The target was an ArsR family transcriptional regulator from Verrucomicrobiota, or possibly one domain of it: MGTRWGINRTVAQIHALLFLSPRPLPAEEIAVTLGIARSNVSNSLHELQNWGIDMFRVITHERKKREIDPTLQVLRRCIAEAGKAKSADRYTREQLTDLLQFFELAETAYLQLEKLPTAALLKLAKMGDKAVRLLGMAKR

The starting design was a 69-residue minibinder: MSEEDDDGSFSLLLKLLANFAKLLRRMRAKREKNGDKIPSREDVDRFSEEIYRIMTRLDRAVRRVERRR

The predicted pose of the binder on its target:
């Protein structure tokens, strides 16, 4: 009743497969690889896309309603403290840095998204998992 | 107390997103180690469990944030 996300094991499996794969996979190949029906792949990709849209909207809406950057300041402090922890470790610092870059790119995109038609927003959200990779991995 | 929960709800969301980024880095490292090979089903199943848990927690956290003013 209150949830719209069909988060299930199939959605998570598709997410993992797509992220782990070295190349884009068409729906037919996803279906064969996971041993599931093609229609289930299509439905699950749609649910993954909807999940990405909702996540993006909540984060950007909350940011607009709050102070300009209290969330990014907290994250930046966490990154700075992780960088001082000598034994921590490059993974933790790099992971927080990539997440911060993702939020900064999403903030910039939000300012432009207010002007986009709904169809363009849906195209951008269709890249839900890929949008995370694009925003965080575009430089790589 | 409920005001602490409100601040904690957004902070929890951000912490879960940081954990999600950490998971994605582990998966990227595994992909690079595999090179051009399609990932093994064992790896897909293992990481999918972690993704499922994080997505479920994120869904709950997002809904709590949406209910705040």
């Amino acid at each position: 009743m209150g949830t719209r996300w069909g988060i299930n094991r199939t959605v998570a499996q598709i997410h993992a497969l797509l992220f782990l794969s070295p190349r884009p996979l068409p729906a037919e190949e996803i279906a064969v690889t996971l041993g599931i029906a093609r229609s289930n792949v299509s439905n699950s990709l749609h649910e993954l896309q909807n999940w990405g849209i909702d996540m993006f909207r909540v984060i950007t809406h909350e940011r607009k309603k709050r102070e300009i950057d209290p969330t990014l300041q907290v994250l930046r402090r966490c990154i700075a403290e992780a960088g001082k922890a000598k034994s921590a470790d490059r993974y933790t610092r790099e992971q927080l840095t990539d997440l911060l870059q993702f939020f900064e790119l999403a903030e910039t995109a939000y300012l432009q998204l207010e002007k986009l038609p709904t169809a363009a927003l849906l195209k951008l959200a269709k890249m839900g998992d890929k949008a995370v990779r694009l925003l965080g991995m575009a430089k790589r | 107390m409920s005001e602490e929960d409100d601040d904690g709800s957004f902070s929890l969301l951000l912490k879960l997103l940081a954990n999600f980024a950490k998971l994605l880095r582990r998966m990227r490292a595994k992909r690079e180690k595999n090179g051009d090979k399609i990932p093994s089903r064992e790896d897909v199943d293992r990481f999918s469990e972690e993704i499922y848990r994080i997505m479920t927690r994120l869904d709950r956290a997002v809904r709590r944030v949406e209910r705040r003013r």

The site was largely helical. Target residues Ala12, Ala16, Leu17, Phe19 and Leu20 formed one nonpolar stretch, and Trp51, Met55, Val58 and Ile59 another, with charges supplied by Arg9, Glu62, Arg63 and Arg66. The binder met this surface with two helices and their connecting loop. All structures and binding effects here are model predictions, and experiments might show otherwise.

Each step edited the parent, the best design so far. Residues belong to the binder unless marked as the target's.

## Step 1: Leu14 and Glu32

The first step put phenylalanine in place of Leu14, which lay against target Thr71, and lysine in place of Glu32, which had no lasting contact. Predicted affinity was essentially unchanged, so the parent stayed. Phe14 only grazed target Arg63 and Lys32 found no partner, suggesting that neither position contributed much.

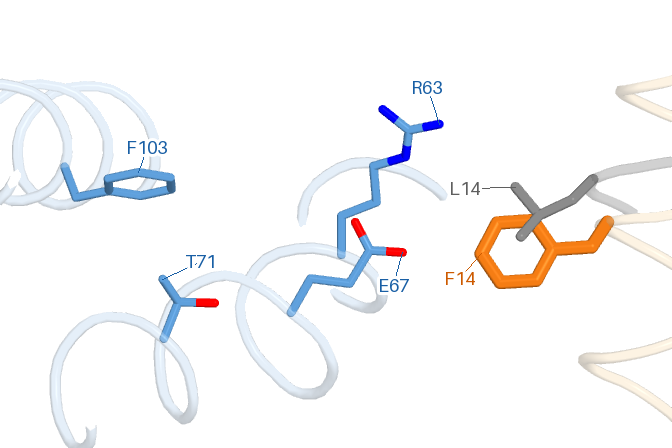
Leu14 (old side chain, gray) and Phe14 (new, orange), with target Arg63, Glu67, Thr71 and Phe103 (blue). Each close-up shows one of several predicted models, with close polar atoms joined by dashes; the description keeps to bonds found in a majority of the models.

## Step 2: Arg28

Glycine went in place of Arg28, which brushed target Phe19. The swap was predicted to be harmless, but was not kept. Glycine also brushed that ring, so the long side chain was probably adding little.

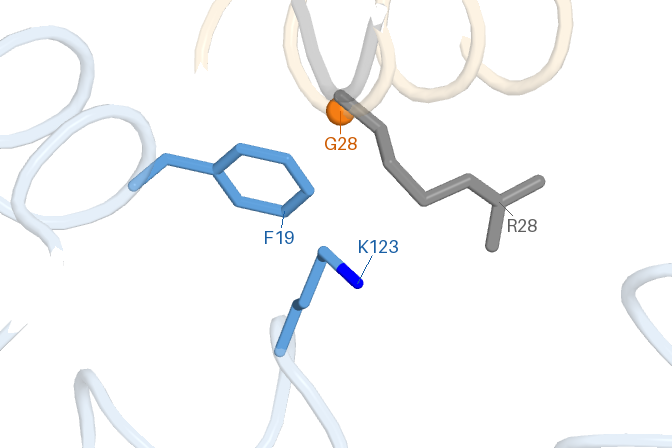
Glycine in place of Arg28, old binder overlaid on the new pose, with target Phe19 and Lys123.

## Step 3: Ala21, Met27, Val44 and Phe47

Leucine went in place of Ala21, alanine in place of Met27, tyrosine in place of Val44 and tryptophan in place of Phe47. Ala21 had grazed target Leu99, and the others had together covered target Ala16, Leu17, Phe19 and Leu20. By the score, the variant was level with the parent, which stayed.

The binder shifted, and Tyr44 hydrogen-bonded to the backbone of target Gln13, while Ala27 lost most of methionine's packing. Gains and losses may have cancelled.

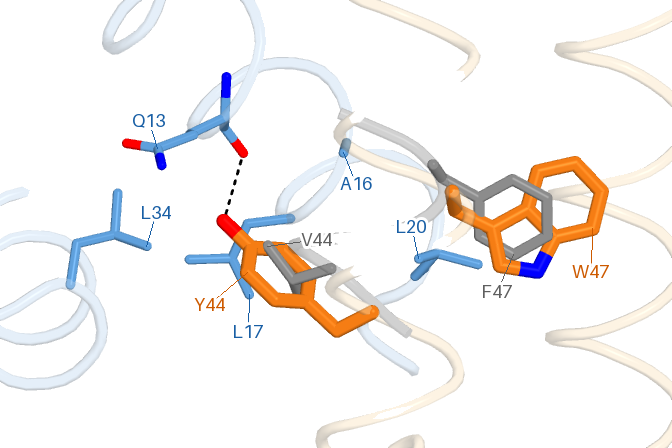
Tyrosine and tryptophan in place of Val44 and Phe47, with target Gln13, Leu17 and Leu20.

## Step 4: Val44

Next came tryptophan in place of Val44, which rested on target Leu17. Predicted affinity decreased, and the swap was dropped. The complex could not be modelled reliably, leaving the cause uncertain. Tryptophan may have been too bulky, although tyrosine had been accommodated alongside other swaps.

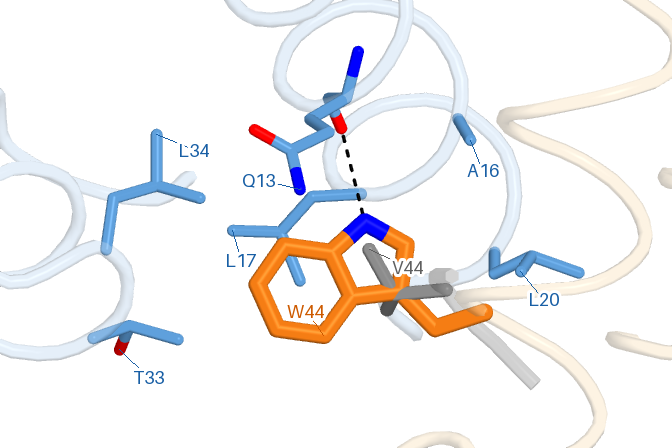
Tryptophan in place of Val44, with target Gln13, Leu17 and Leu34.

## Step 5: Ser48

Glycine was tried in place of Ser48, which sat in the second helix against target Ala12 and Gln13. This was predicted to boost binding, and the variant became the parent. Gly48 only skimmed target Ala12, Gln13 and Ala16. Glycine usually destabilizes a helix, but here it may have eased a tight fit or avoided burying a hydroxyl group.

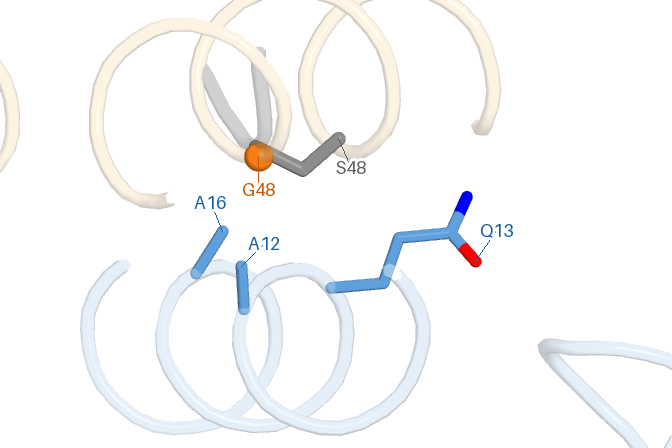
Glycine in place of Ser48, with target Ala12, Gln13 and Ala16.

## Step 6: Ile38 and Arg60

Tyrosine went in place of both Ile38, a loop residue grazing target Arg23 and Glu29, and Arg60, which lacked a steady partner. Predicted binding hardly moved, and neither was kept. Tyr38 reached target Leu17 and Glu29 and hydrogen-bonded to target Thr33, while Tyr60 stayed free. The extra contacts brought no evident benefit.

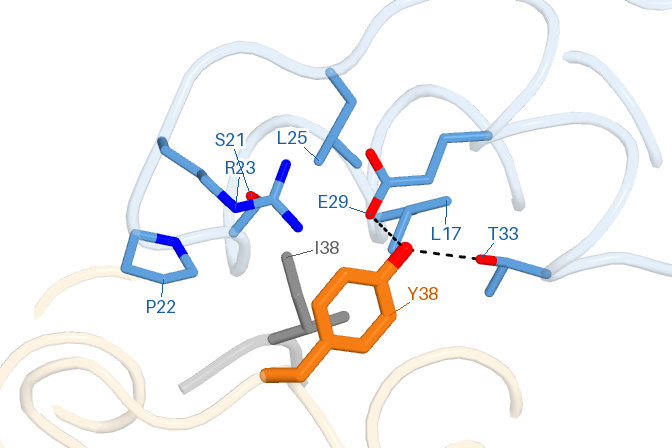
Tyrosine in place of Ile38, with target Leu17, Glu29 and Thr33.

## Step 7: Arg28 and Tyr52

This step put methionine in place of Arg28, beside target Phe19, and leucine in place of Tyr52, which leaned on target Asn8 and Arg9. The variant was expected to be a weaker binder and was discarded. Yet Met28 settled against target Phe19, and Leu52 added target Met1 and Ile7 to its neighbors. The contacts did not explain the decline.

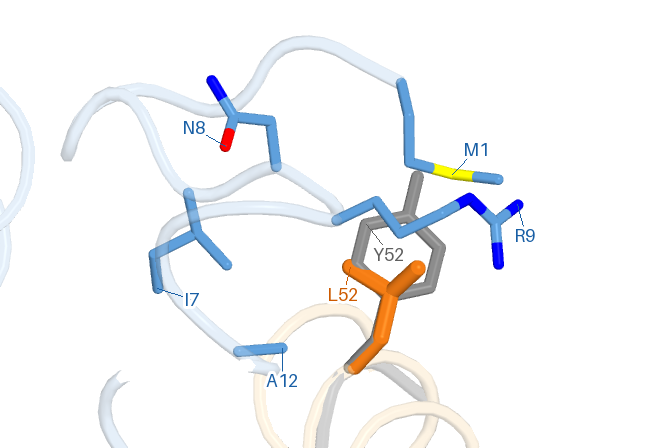
Leucine in place of Tyr52, with target Met1, Ile7, Asn8 and Arg9.

## Step 8: Pro39

Lysine went in place of Pro39, which nestled in the loop against target Leu17, Leu20 and Ser21. Predicted affinity decreased sharply, so proline stayed. Lys39 made no lasting contact. A flexible, charged side chain probably suited this nonpolar patch poorly, and proline's ring may also have held the loop in shape.

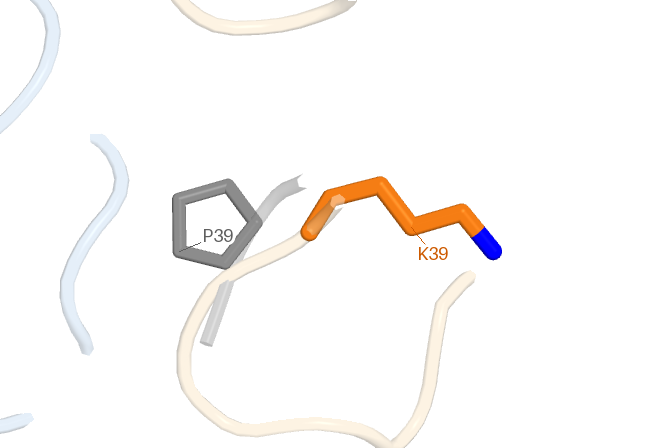
Lysine in place of Pro39, with the old binder overlaid on the new pose.

## Step 9: Leu13 and Met55

Histidine went in place of Leu13, which grazed target Met55 and Ile59, and phenylalanine in place of the binder's own Met55, which contacted target Ile7 and Trp51. The pair was predicted to be very harmful and was rejected.

His13 met target Val58, and Phe55 added target Met55 to its contacts. However, Phe20 lost its packing against target Trp51, and Asp7 its salt bridge to target Arg66. A rigid ring may have crowded the interface, or histidine may have been too polar for its surroundings.

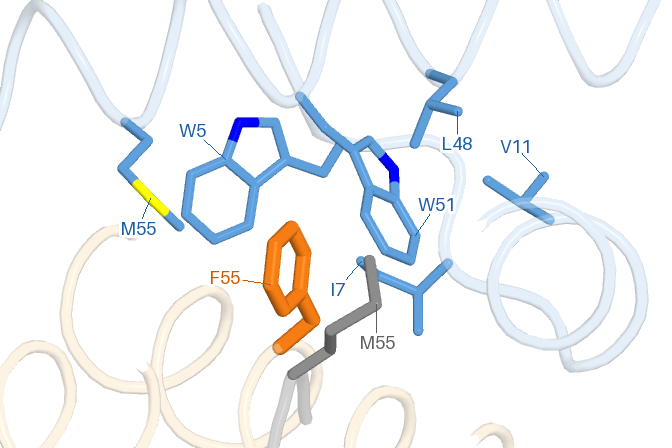
Phenylalanine in place of binder Met55, with target Ile7, Trp51 and Met55.

## Step 10: Lys37

Arginine was tried in place of Lys37, a loop residue just reaching target Pro22. The swap was predicted to be neutral and was not adopted. Arginine preserved both the charge and the glancing contact, which probably explains why.

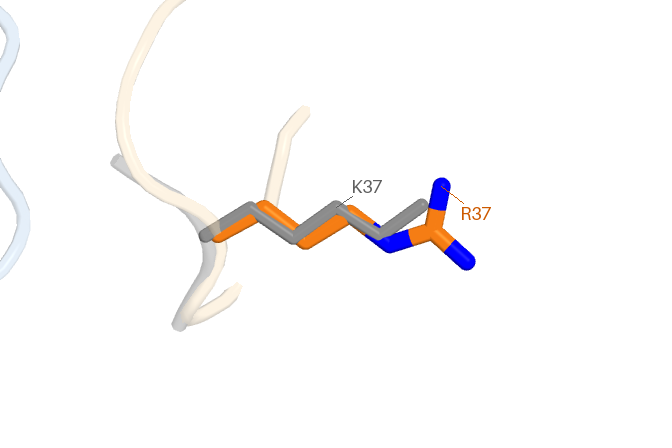
Arginine in place of Lys37.

## Step 11: Met27

Isoleucine went in place of Met27, which covered target Ala16, Phe19 and Leu20. Predicted affinity held steady, and the parent remained. Ile27 kept the latter two contacts, apparently enough for a nonpolar residue here.

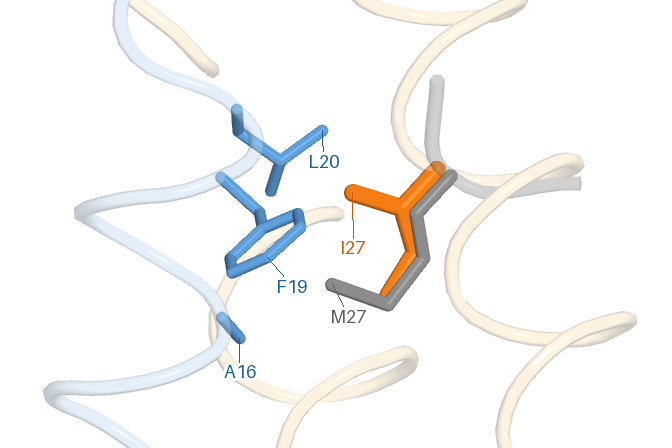
Isoleucine in place of Met27, with target Ala16, Phe19 and Leu20.

## Step 12: Val44 and Glu66

This step put alanine in place of Val44, on target Leu17, and valine in place of Glu66, which touched target Val58 and formed a salt bridge with target Arg4. The pair was predicted to be harmless, though it was not carried forward. Both packing contacts survived, and the lost salt bridge seemed dispensable.

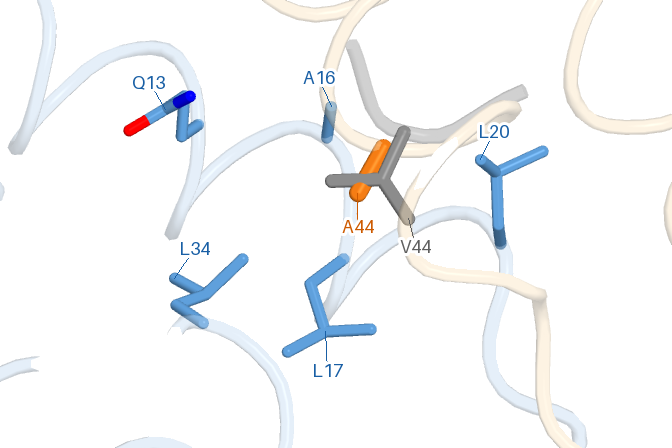
Alanine in place of Val44, with target Gln13, Leu17 and Leu34.

## Step 13: Phe10 and Glu66

Tryptophan went in place of Phe10, which lay along target Glu62 and Arg66, and alanine in place of Glu66, the partner of target Arg4 and Val58. The result was superior by the score and became the parent.

Trp10 extended its packing to target Arg63, Ala66 kept only the contact with target Val58, and Asp59 gained a hydrogen bond to target Trp51. A broad ring plausibly suited the long charged side chains, but neither swap was tested alone.

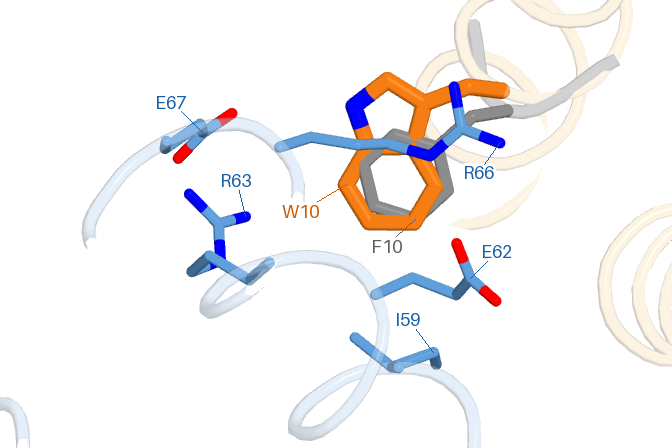
Tryptophan in place of Phe10, with target Glu62, Arg63 and Arg66.

## Step 14: Arg28 and Met55

Histidine went in place of Arg28, now resting on target Phe19, and leucine in place of Met55, against target Ile7 and Trp51. Together they were predicted to diminish binding and were dropped. His28 made only faint contact, while Leu55 kept both neighbors. Since position 28 had earlier tolerated glycine, suspicion fell on leucine's branched shape, without proof.

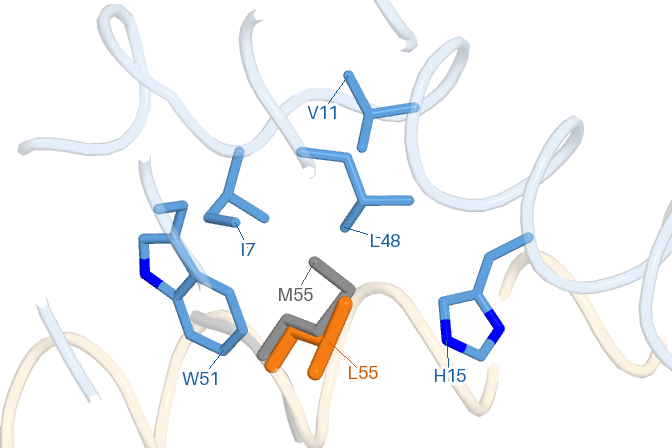
Leucine in place of binder Met55, with target Ile7 and Trp51.

## Step 15: Asp6

Arginine was tried in place of Asp6, which held target Arg66 through a salt bridge and a backbone hydrogen bond. Predicted affinity was about the same, and the parent stayed. The backbone bond persisted although two positive charges now sat close together, so the bridge probably mattered little.

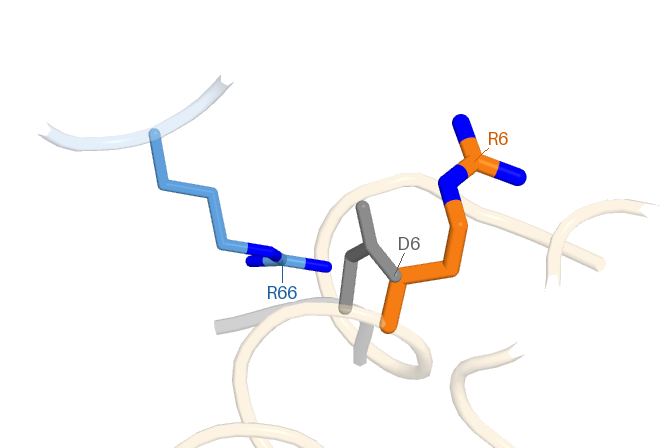
Arginine in place of Asp6, with target Arg66.

## Step 16: Leu24 and Glu49

Phenylalanine went in place of Leu24, on target Phe19, and isoleucine in place of Glu49, salt-bridged to target Arg9. The variant was expected to bind much like the parent and was set aside. Phe24 also reached target His15, perhaps offsetting the bridge that Ile49 could not form.

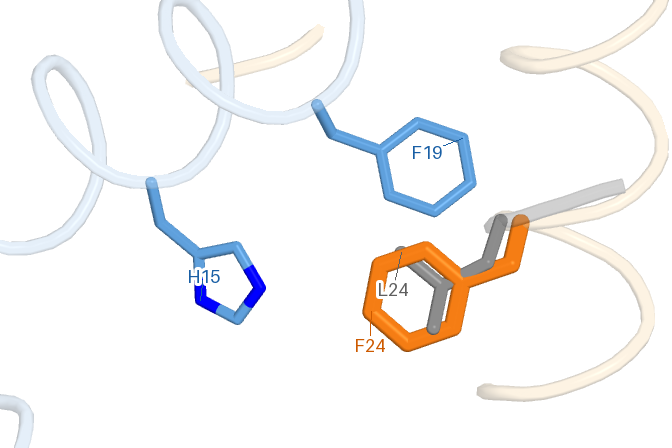
Phenylalanine in place of Leu24, with target His15 and Phe19.

## Step 17: Asp6, Phe20, Asp43 and Tyr52

This step combined arginine in place of Asp6, tyrosine in place of Phe20, glutamine in place of Asp43 and lysine in place of Tyr52. Asp6 had paired with target Arg66, Phe20 had grazed target His15 and Trp51, Asp43 had brushed target Leu20, and Tyr52 had covered target Ile7, Asn8 and Arg9. Predicted affinity increased, and all four entered the parent.

Tyr20 hydrogen-bonded to target His15 and packed against target Trp51. Arg6 bridged to target Glu62, Lys52 lay along target Arg9 and Ala12, and Gln43 remained peripheral. Thr56 also gained a hydrogen bond to the backbone of target Ile7. The new polar contacts may have helped, but no single swap could be credited, and Arg6 alone had been neutral.

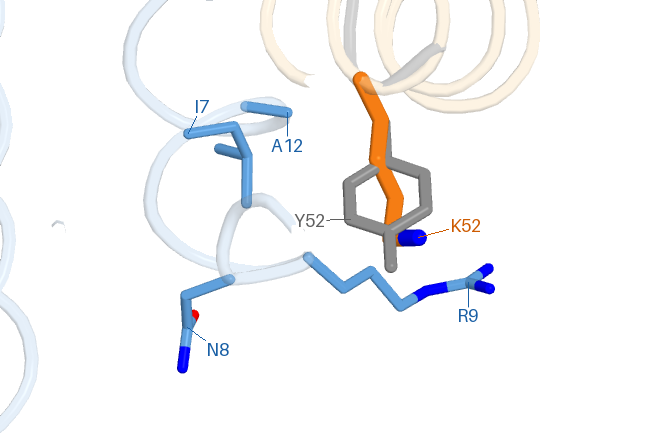
Lysine in place of Tyr52, with target Ile7, Asn8, Arg9 and Ala12.

## Step 18: Ile51 and Asp59

Leucine went in place of Ile51, which contacted target Ala12, His15 and Ala16, and serine in place of Asp59, which skimmed target Ile7 and Trp51. Predicted binding changed little, and the parent stood. Leu51 lost target Ala12 while Ser59 hydrogen-bonded to target Trp51, possibly an even trade.

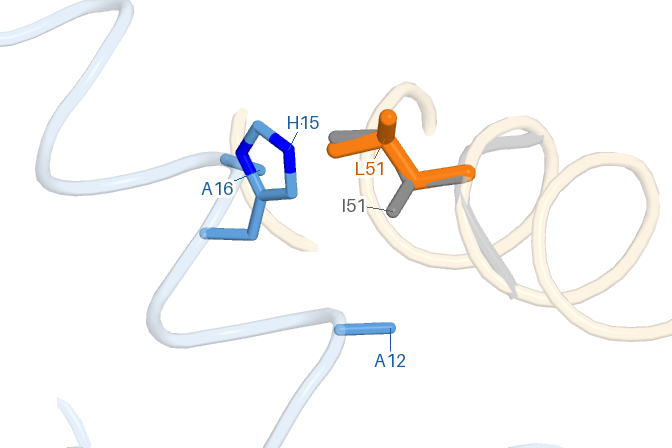
Leucine in place of Ile51, old binder overlaid on the new pose, with target Ala12, His15 and Ala16.

## The resulting design

The best design came from step 17 and was far superior to the start by the score: MSEEDRDGSWSLLLKLLANYAKLLRRMRAKREKNGDKIPSREQVDRFGEEIKRIMTRLDRAVRRVARRR

It carried Arg6, Trp10, Tyr20, Gln43, Gly48, Lys52 and Ala66, and its interface was modelled with confidence.

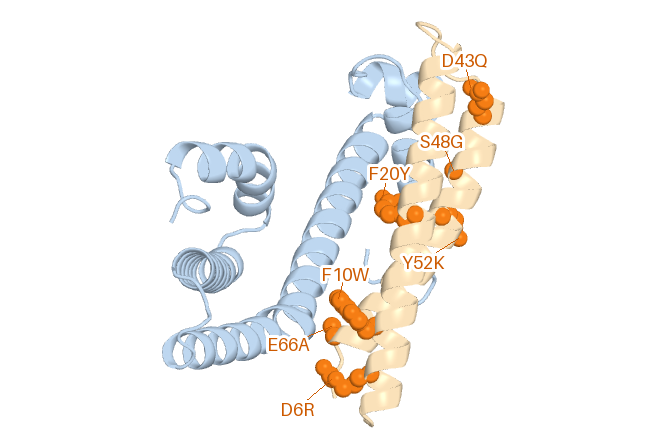
The final complex, with the target pale blue, the binder pale orange and changed side chains as orange spheres.

The predictions favored a nonpolar core, with Leu24, Met27, Pro39, Val44, Phe47 and Ile51 covering the target helix from Ala12 to Leu20, and binder Met55 and Leu58 against target Trp51. Single swaps gave the clearest preferences: proline at 39 and glycine at 48. Combined swaps supported, less directly, tryptophan at 10 beside the target's charged helix and tyrosine at 20 bonded to target His15.

The predictions disfavored lysine at 39 and tryptophan at 44. Both variants replacing binder Met55 also fared worse, so flexible methionine was the safer choice there. Individual salt bridges appeared expendable, and extra contacts alone did not assure higher predicted affinity.